The target was a bacterial DinB superfamily protein.

Target sequence: MNDFAALYHRDITRLRQEIDAYATEDALWLTTEGISNPAGNLCLHLIGNLRTFIGLGLGGYPYVRDRAAEFASRNIPKAELLAALDELLPIITDSVGKLSEEDLKKPYPDNPLGYEMSVGYFLIHLNGHLNYHLGQIDYHRRILTHNGAIPLASK

Starting minibinder sequence: QHDDDDDDDDDEIDEVLAPLYRQRSALRRALSKVERNHLRYMLYVLRRRRSGGGDGAFEDDDEDLDEDLAQIRILRRALARVDEEIAFYRRLRQ

Computed backbone of the complex, before any changes:
């Protein structure tokens, strides 16, 4: 498994752990001053983003994204979010894991960021985006549920 | 059957064409739904901007719209490829 596939596997697994660790399902959807997008919406957004640009765009896995719903949905059960993450994980690891070093140098088609870039460049961007929101979810959870840190990597 | 005539070749072409037609139908449905979802997202962004502007600091609205347009282009490309394959195999049948 290449380094990209290993890191996406690790970080999507961490996202699942973060969502599962919410003490109550309602907390996934709480907002407060300074936070517009609670963890439930960030989770849906990450799923939509990764399914679109990695699953569909690189792996050929069909997906119909609804970005408005990613931010407008409320009170989706935790079990449904976890099931969506369980579906996401093998799709992303397969889509990334079969890429060769030559594939990473090819242009990513359709310029989703508004400029030309390689597949490798875009995978770095998407991993950064995943971890940006993972950090937001982690602090949202700690502040609202008083749960402590979840270890990112084991020894 | 056991014969090596033109009907056997047409049957083999039809076996390739059938899944391509199903794939085309699935891609057309997906594209139509994604186009509707894009319109819904544009309306969502416009309503948010009318309600007071800039409190959606989470994402750049122009960058988000580029992402939605890219997903439409990805699906259109996949559909065009399937249409080309269908056209190729239909010519072989003639």
């Amino acid at each position: 498994m290449n380094d990209f596939a290993a890191l996406y596997h690790r970080d999507i697994t961490r996202l699942r752990q973060e969502i599962d660790a919410y003490a109550t399902e309602d907390a996934l959807w709480l907002t407060t001053e300074g936070i517009s997008n609670p963890a439930g919406n960030l989770c849906l957004h990450l799923i939509g983003n990764l399914r679109t640009f990695i699953g569909l765009g690189l792996g050929g896995y069909p997906y119909v994204r609804d970005r408005a719903a990613e931010f407008a949905s409320r009170n989706i059960p935790k079990a449904e979010l976890l099931a969506a993450l369980d579906e996401l994980l093998p799709i992303i690891t397969d889509s990334v894991g079969k890429l060769s070093e030559e594939d990473l140098k090819k242009p990513y088609p359709d310029n989703p960021l508004g400029y030309e870039m390689s597949v490798g460049y875009f995978l770095i961007h998407l991993n950064g985006h995943l971890n940006y929101h993972l950090g937001q979810i982690d602090y949202h959870r700690r502040i609202l549920t008083h749960n402590g840190a979840i270890p990112l990597a084991s020894k | 059957q056991h014969d090596d005539d033109d009907d056997d070749d047409d049957d083999e072409i039809d076996e390739v064409l059938a899944p391509l037609y199903r794939q085309r139908s699935a891609l057309r449905r997906a594209l139509s739904k994604v186009e509707r979802n894009h319109l819904r997202y544009m309306l969502y962004v416009l309503r948010r901007r009318r309600s007071g502007g800039g409190d959606g600091a989470f994402e750049d609205d122009d960058e988000d719209l580029d992402e939605d347009l890219a997903q439409i282009r990805i699906l259109r490309r996949a559909l065009a490829r399937v249409d080309e394959e269908i056209a190729f195999y239909r010519r072989l049948r003639q």

All structures and outcomes described here were computed, and none was checked by experiment.

The predicted affinity conferred by D64E+R73Y fell far below that of the starting design. In the binder's second helix, Asp64 had formed a salt bridge with target Arg67, and Arg73 had hydrogen-bonded to the backbone of target Asp110. The variant could not be placed reliably on the target, so neither replacement could be singled out, and both were dropped.

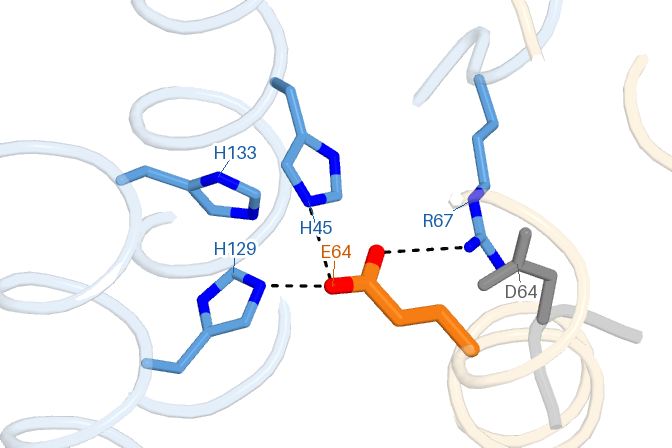
D64E near target His45, Arg67, His129 and His133, with the old side chain in gray, the new one in orange and target residues in blue. Only one of the repeated predictions is pictured each time, with dashes for its possible hydrogen bonds; the text goes by what most predictions agree on, which may be fewer bonds.

With E67S present, the binder's modelled hold on the target loosened. Binder Glu67 had rested against target Phe53 and formed salt bridges with Arg65 and Arg67. Serine still reached those arginines but could not pair with their charges, a plausible cost in this setting. The binder also shifted, gaining contact with target Pro62 and leaving Phe71. The starting design remained the current lead.

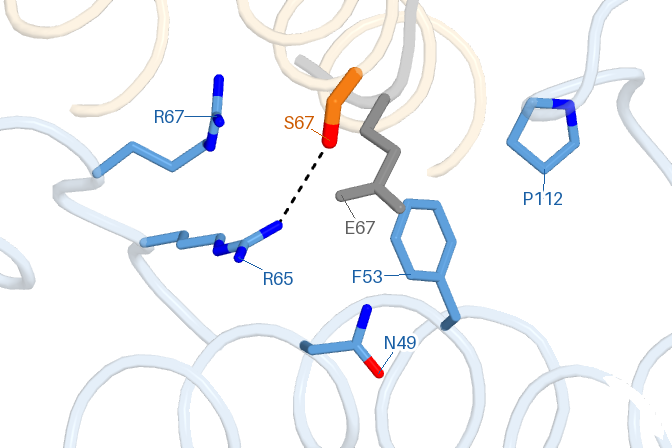
E67S among target Phe53, Arg65 and Arg67.

E67M+I74A pushed predicted binding downward. The pair removed the charge of binder Glu67 and trimmed Ile74, which had lain against the target's hydrophobic Phe53 and Leu56. Either loss could have mattered, but no dependable model of the complex emerged, and the variant was set aside.

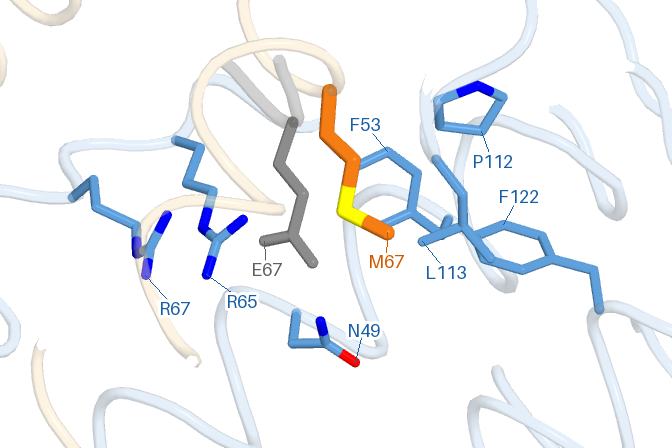
E67M with target Phe53, Arg65, Arg67 and Pro112.

Y41A+R77Y gave a worse binder in the prediction and was not kept. Tyr41, in the binder's first helix, had leaned on target Arg67 and Ala68, whereas alanine found no lasting partner. In the second helix, Tyr77 met target Pro109 but gave up the salt bridge from Arg77 to target Asp110. The binder also moved, separating its Arg40 from target Asp66, so several losses may have contributed.

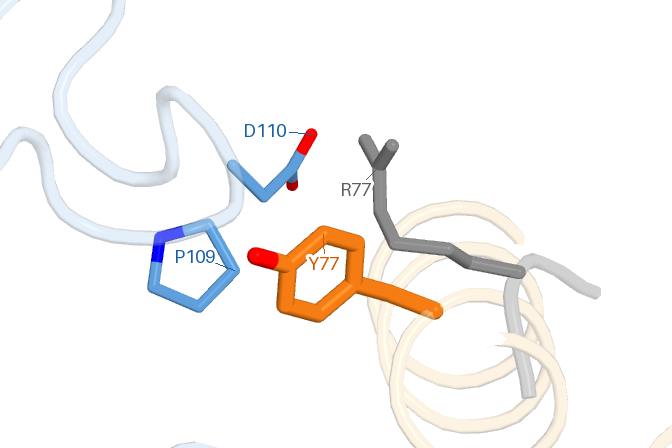
R77Y beside target Pro109 and Asp110.

The computed affinity conferred by E35K+D64Q exceeded that of the starting design, and this variant became the current lead. Binder position 35 had no stable contact before or after. Gln64 exchanged the aspartate's salt bridge with target Arg67 for a hydrogen bond to the backbone of target Ala68. The binder settled differently: its Gln23 bonded to the backbone of target Gly60, its Ala26 and Leu27 met target Pro62, and its Asn37 and Arg40 left target Asp66. Its place at the interface made Gln64 the likelier cause, although it was never tested alone.

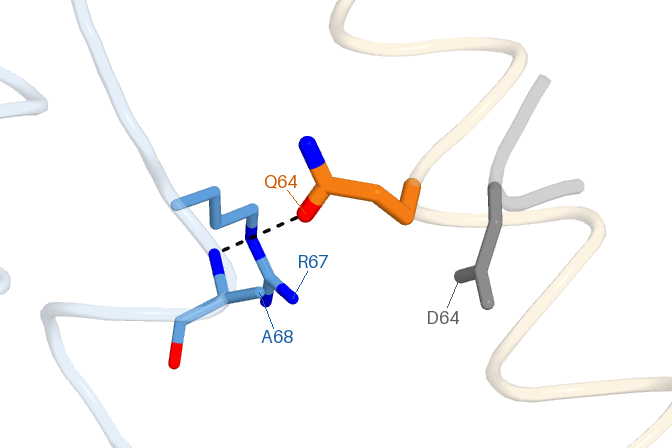
D64Q near target Arg67 and Ala68, with the old binder laid onto the new pose.

Once E67S was added to this lead, the binder's predicted hold tightened, and the serine was carried forward. Binder Glu67 had formed a salt bridge with target Arg65 and touched Arg67; serine kept only the latter contact. The same replacement had hurt the starting design, where glutamate was also paired with target Arg67 and lay against Phe53. In the shifted arrangement glutamate seemingly had less to offer, and a small side chain may have fitted more easily.

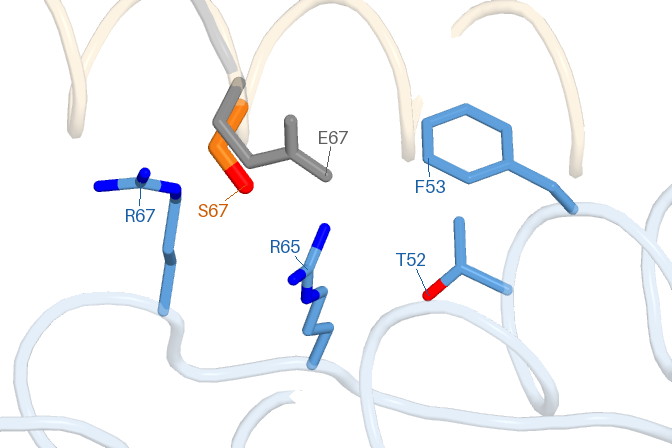
E67S with target Thr52, Phe53, Arg65 and Arg67.

Basically, V16K+G56V moved predicted binding nowhere, and the current lead stood. Binder position 16, in the first helix, and position 56, in a loop, made no persistent contact with the target before or after, which was consistent with the lack of effect.

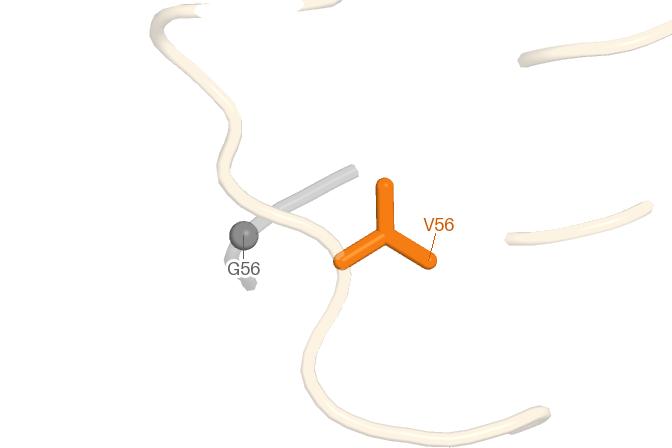
G56V, with no target residue close enough to be drawn.

A70E brought no real change in computed binding and was not adopted. Binder Ala70 had only grazed target Asp110, while the longer glutamate reached target Phe53. Meanwhile binder Ile74 lost touch with target Asp110, and binder Arg77 lost its hydrogen bond to the target's Pro109 backbone. The gain and losses may have cancelled, and a carboxylate is a poor partner for an aromatic face.

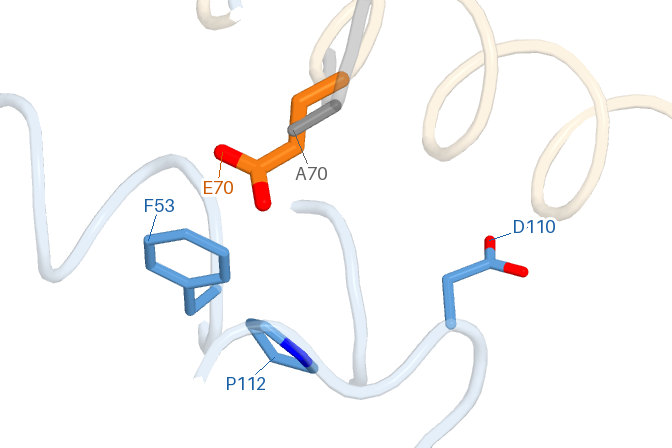
A70E near target Phe53, Asp110 and Pro112.

The modelled affinity conferred by S67W+A70K trailed that of the current lead, which was retained. Binder Ser67 had touched only target Arg67, while tryptophan also spread over Thr52, Phe53 and Arg65. Binder Lys70 scarcely reached target Pro112. Hydrogen bonds from binder Gln64 and Gln71 to the target backbone at Ala68 and Tyr63 disappeared. The bulky ring may have disturbed its neighbours, although the lysine could have shared the blame.

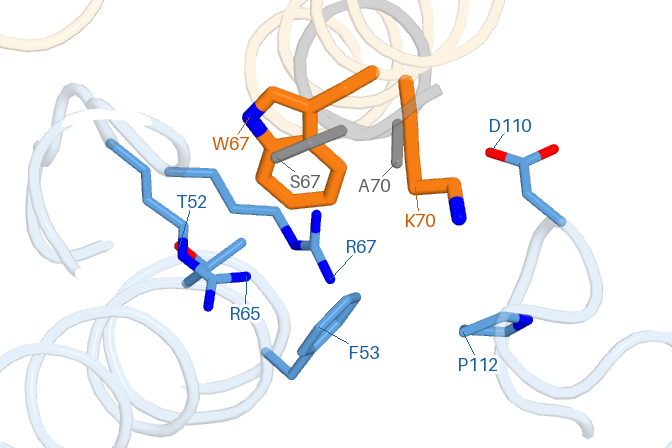
S67W+A70K among target Thr52, Phe53, Arg65, Arg67, Asp110 and Pro112.

With L27M+Q64M in place, the binder's expected grip loosened, and the pair was discarded. Binder Met27 kept leucine's contact with target Pro62 and added Leu56 and Gly60. Binder Met64 lay against target Ala68 and Phe71 but lacked glutamine's hydrogen bond to the Ala68 backbone. Broader nonpolar contact perhaps failed to repay the loss of that bond, though the replacements were not separated.

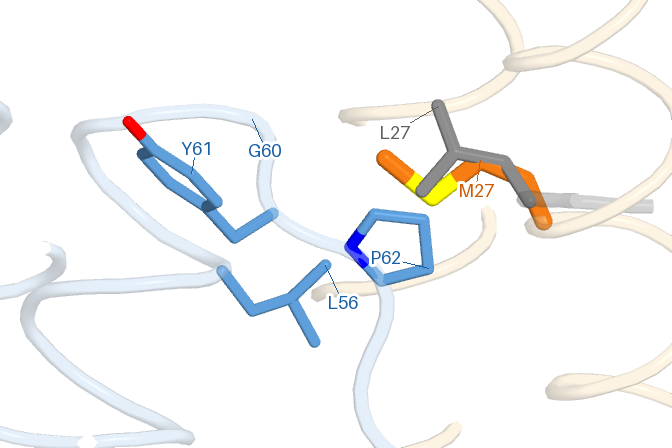
L27M beside target Leu56, Gly60, Tyr61 and Pro62.

I74A+A78V left predicted binding about where it was, so the current lead stayed. Binder Ile74 had covered target Phe53, Leu56 and Asp110, of which alanine retained only Leu56. One helical turn along, Val78 settled against target Leu56 and Gly60, where Ala78 had hardly reached Leu56. Added bulk there may have made up for the smaller residue at 74, even though binder Arg77 lost its bond to the target's Pro109 backbone.

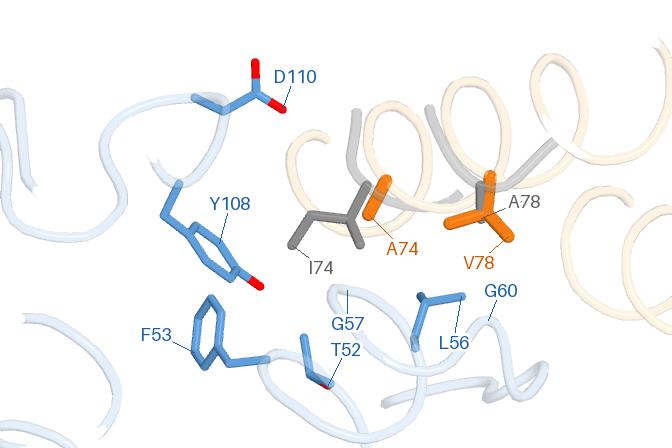
I74A+A78V with target Phe53, Leu56, Gly60 and Asp110.

Q64L+R77L made a far worse binder by prediction and was rejected. Binder Leu64 lost glutamine's hydrogen bond to target Ala68 and found no regular contact in its place. Binder Leu77 still rested on target Pro109, but without arginine's bond to that residue's backbone or its salt bridge to target Asp110. Removing polar anchors at well-separated points on the helix probably explained the large drop.

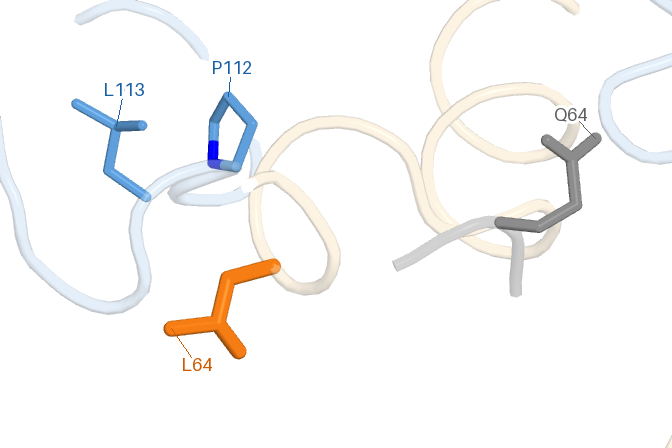
Q64L with target Pro112 and Leu113, the old binder laid onto the new pose.

The predicted affinity with K33D+R73A fell short of the current lead's, and neither replacement was kept. Binder position 33 touched target Val64 as either lysine or aspartate. Binder Ala73, however, only brushed target Asp110, with which arginine had formed a salt bridge. Binder Gln71 and Arg77 also lost hydrogen bonds to the target backbone. The contacts pointed to R73A as the more probable cause.

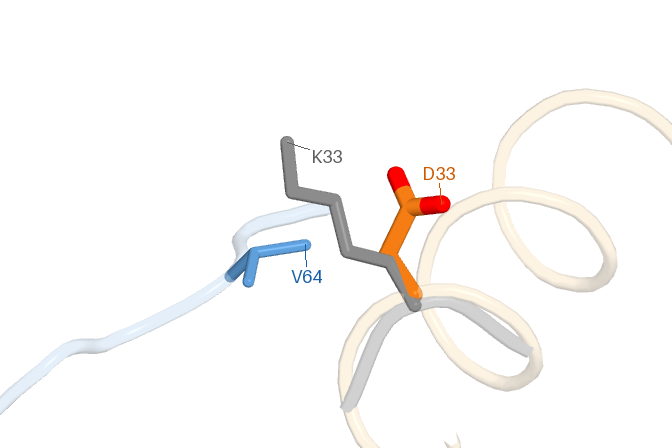
K33D next to target Val64.

When L27P+R77K was present, the binder's computed hold weakened greatly, and the current lead was unchanged. Binder Leu27 had sat against target Pro62, and Arg77 had engaged target Pro109 and Asp110. Proline tends to break helices, and lysine keeps arginine's charge with less reach and hydrogen-bonding capacity. Both explanations remained conjecture, because the variant's placement was too uncertain to interpret.

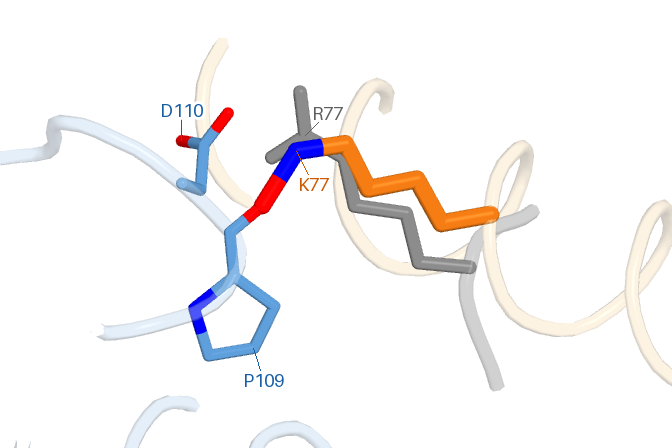
R77K near target Pro109 and Asp110.

D68Y+A70I pushed modelled binding upward, making this variant the current lead. Binder Ile70 nestled against target Phe53 and Pro112, nonpolar surfaces suited to a branched hydrocarbon, where alanine had merely skimmed Asp110. Binder Asp68 had lacked a steady partner, and tyrosine only lightly touched target Arg65 and Asp66. Binder Gln64 gained a hydrogen bond to target Asp66, while binder Gln71 and Ile74 let go of target Tyr63 and Asp110, respectively. Hydrophobic packing at 70 offered a reasonable explanation, given glutamate's lack of benefit there, but Tyr68 may also have contributed.

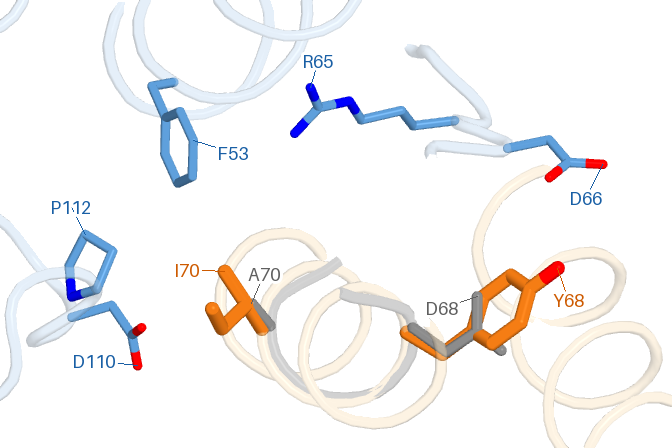
D68Y+A70I among target Phe53, Arg65, Asp66, Asp110 and Pro112.

K33Q+D60E produced essentially no change in predicted binding and was left out. Binder Gln33 touched target Val64 as lysine and aspartate had, suggesting that this contact needed no particular charge. Binder position 60 did not engage the target with either acidic side chain.

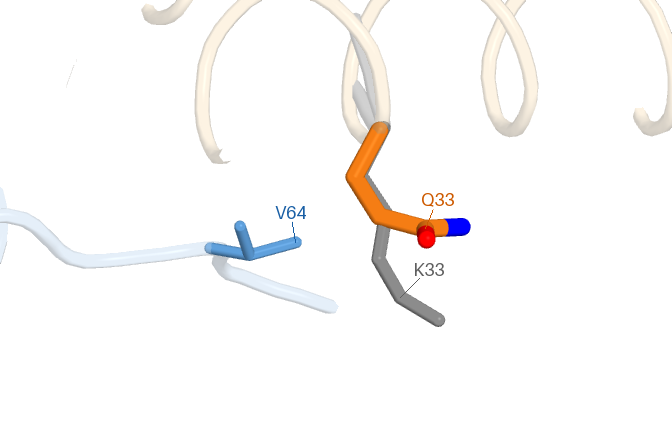
K33Q beside target Val64.

The expected affinity conferred by Q1G+S32A roughly equalled that of the current lead, and the pair was not taken up. Neither the binder's N-terminal residue nor position 32 in its first helix made sustained contact with the target, before or after replacement.

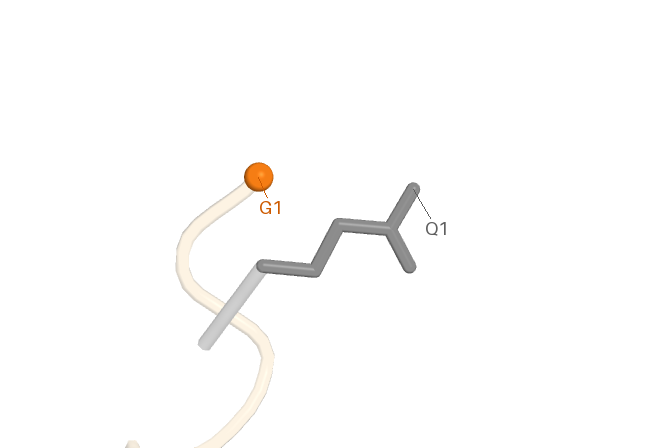
Q1G, with the old binder laid onto the new pose and no target residue near enough to be drawn.

The best design overall carried E35K+D64Q+E67S+D68Y+A70I. It was predicted to bind far better than the starting design, and its interface was modelled with confidence.

Final sequence: QHDDDDDDDDDEIDEVLAPLYRQRSALRRALSKVKRNHLRYMLYVLRRRRSGGGDGAFEDDDEQLDSYLIQIRILRRALARVDEEIAFYRRLRQ

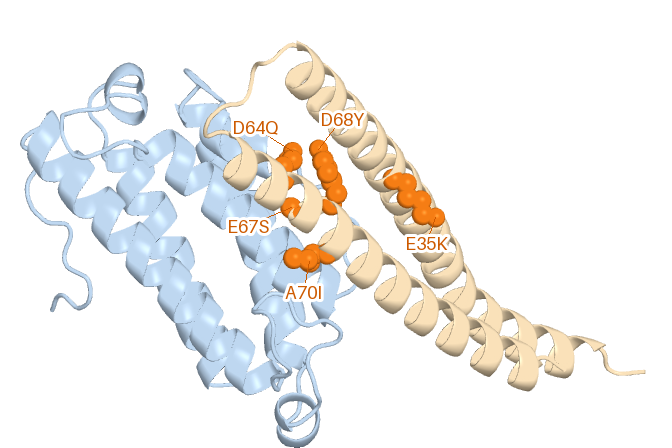
The whole final complex, with the target in pale blue, the binder in pale orange and side chains that differ from the start as orange spheres.

The predictions favored a binder whose second helix laid nonpolar side chains on target Phe53, Leu56 and Pro112. Binder Ile70, Ile74 and Leu75 filled that role, and alanine at 74 was tolerated alongside valine at 78. Beside this patch, the target's stretch from Arg65 to Ala68 was best served by polar binder residues: glutamines at 64 and 71 for backbone hydrogen bonds, Glu63 for a salt bridge to target Arg67 and, once E35K+D64Q was present, a small serine at 67. Arginines were favored at binder positions 73 and 77, facing target Asp110 and Pro109, although only Arg73 held a salt bridge in the final model. The first helix added Gln23 at target Gly60, Ala26 and Leu27 on target Pro62, and Lys33 and Val34 on target Val64.

The predictions disfavored variants with nonpolar residues or glutamate at binder position 64, methionine or tryptophan at 67, methionine or proline at 27, or the loss of Arg73 or Arg77, though all of these were tested in pairs. Extra contact tended not to pay when the backbone hydrogen bond made by binder Gln64 was lost along the way.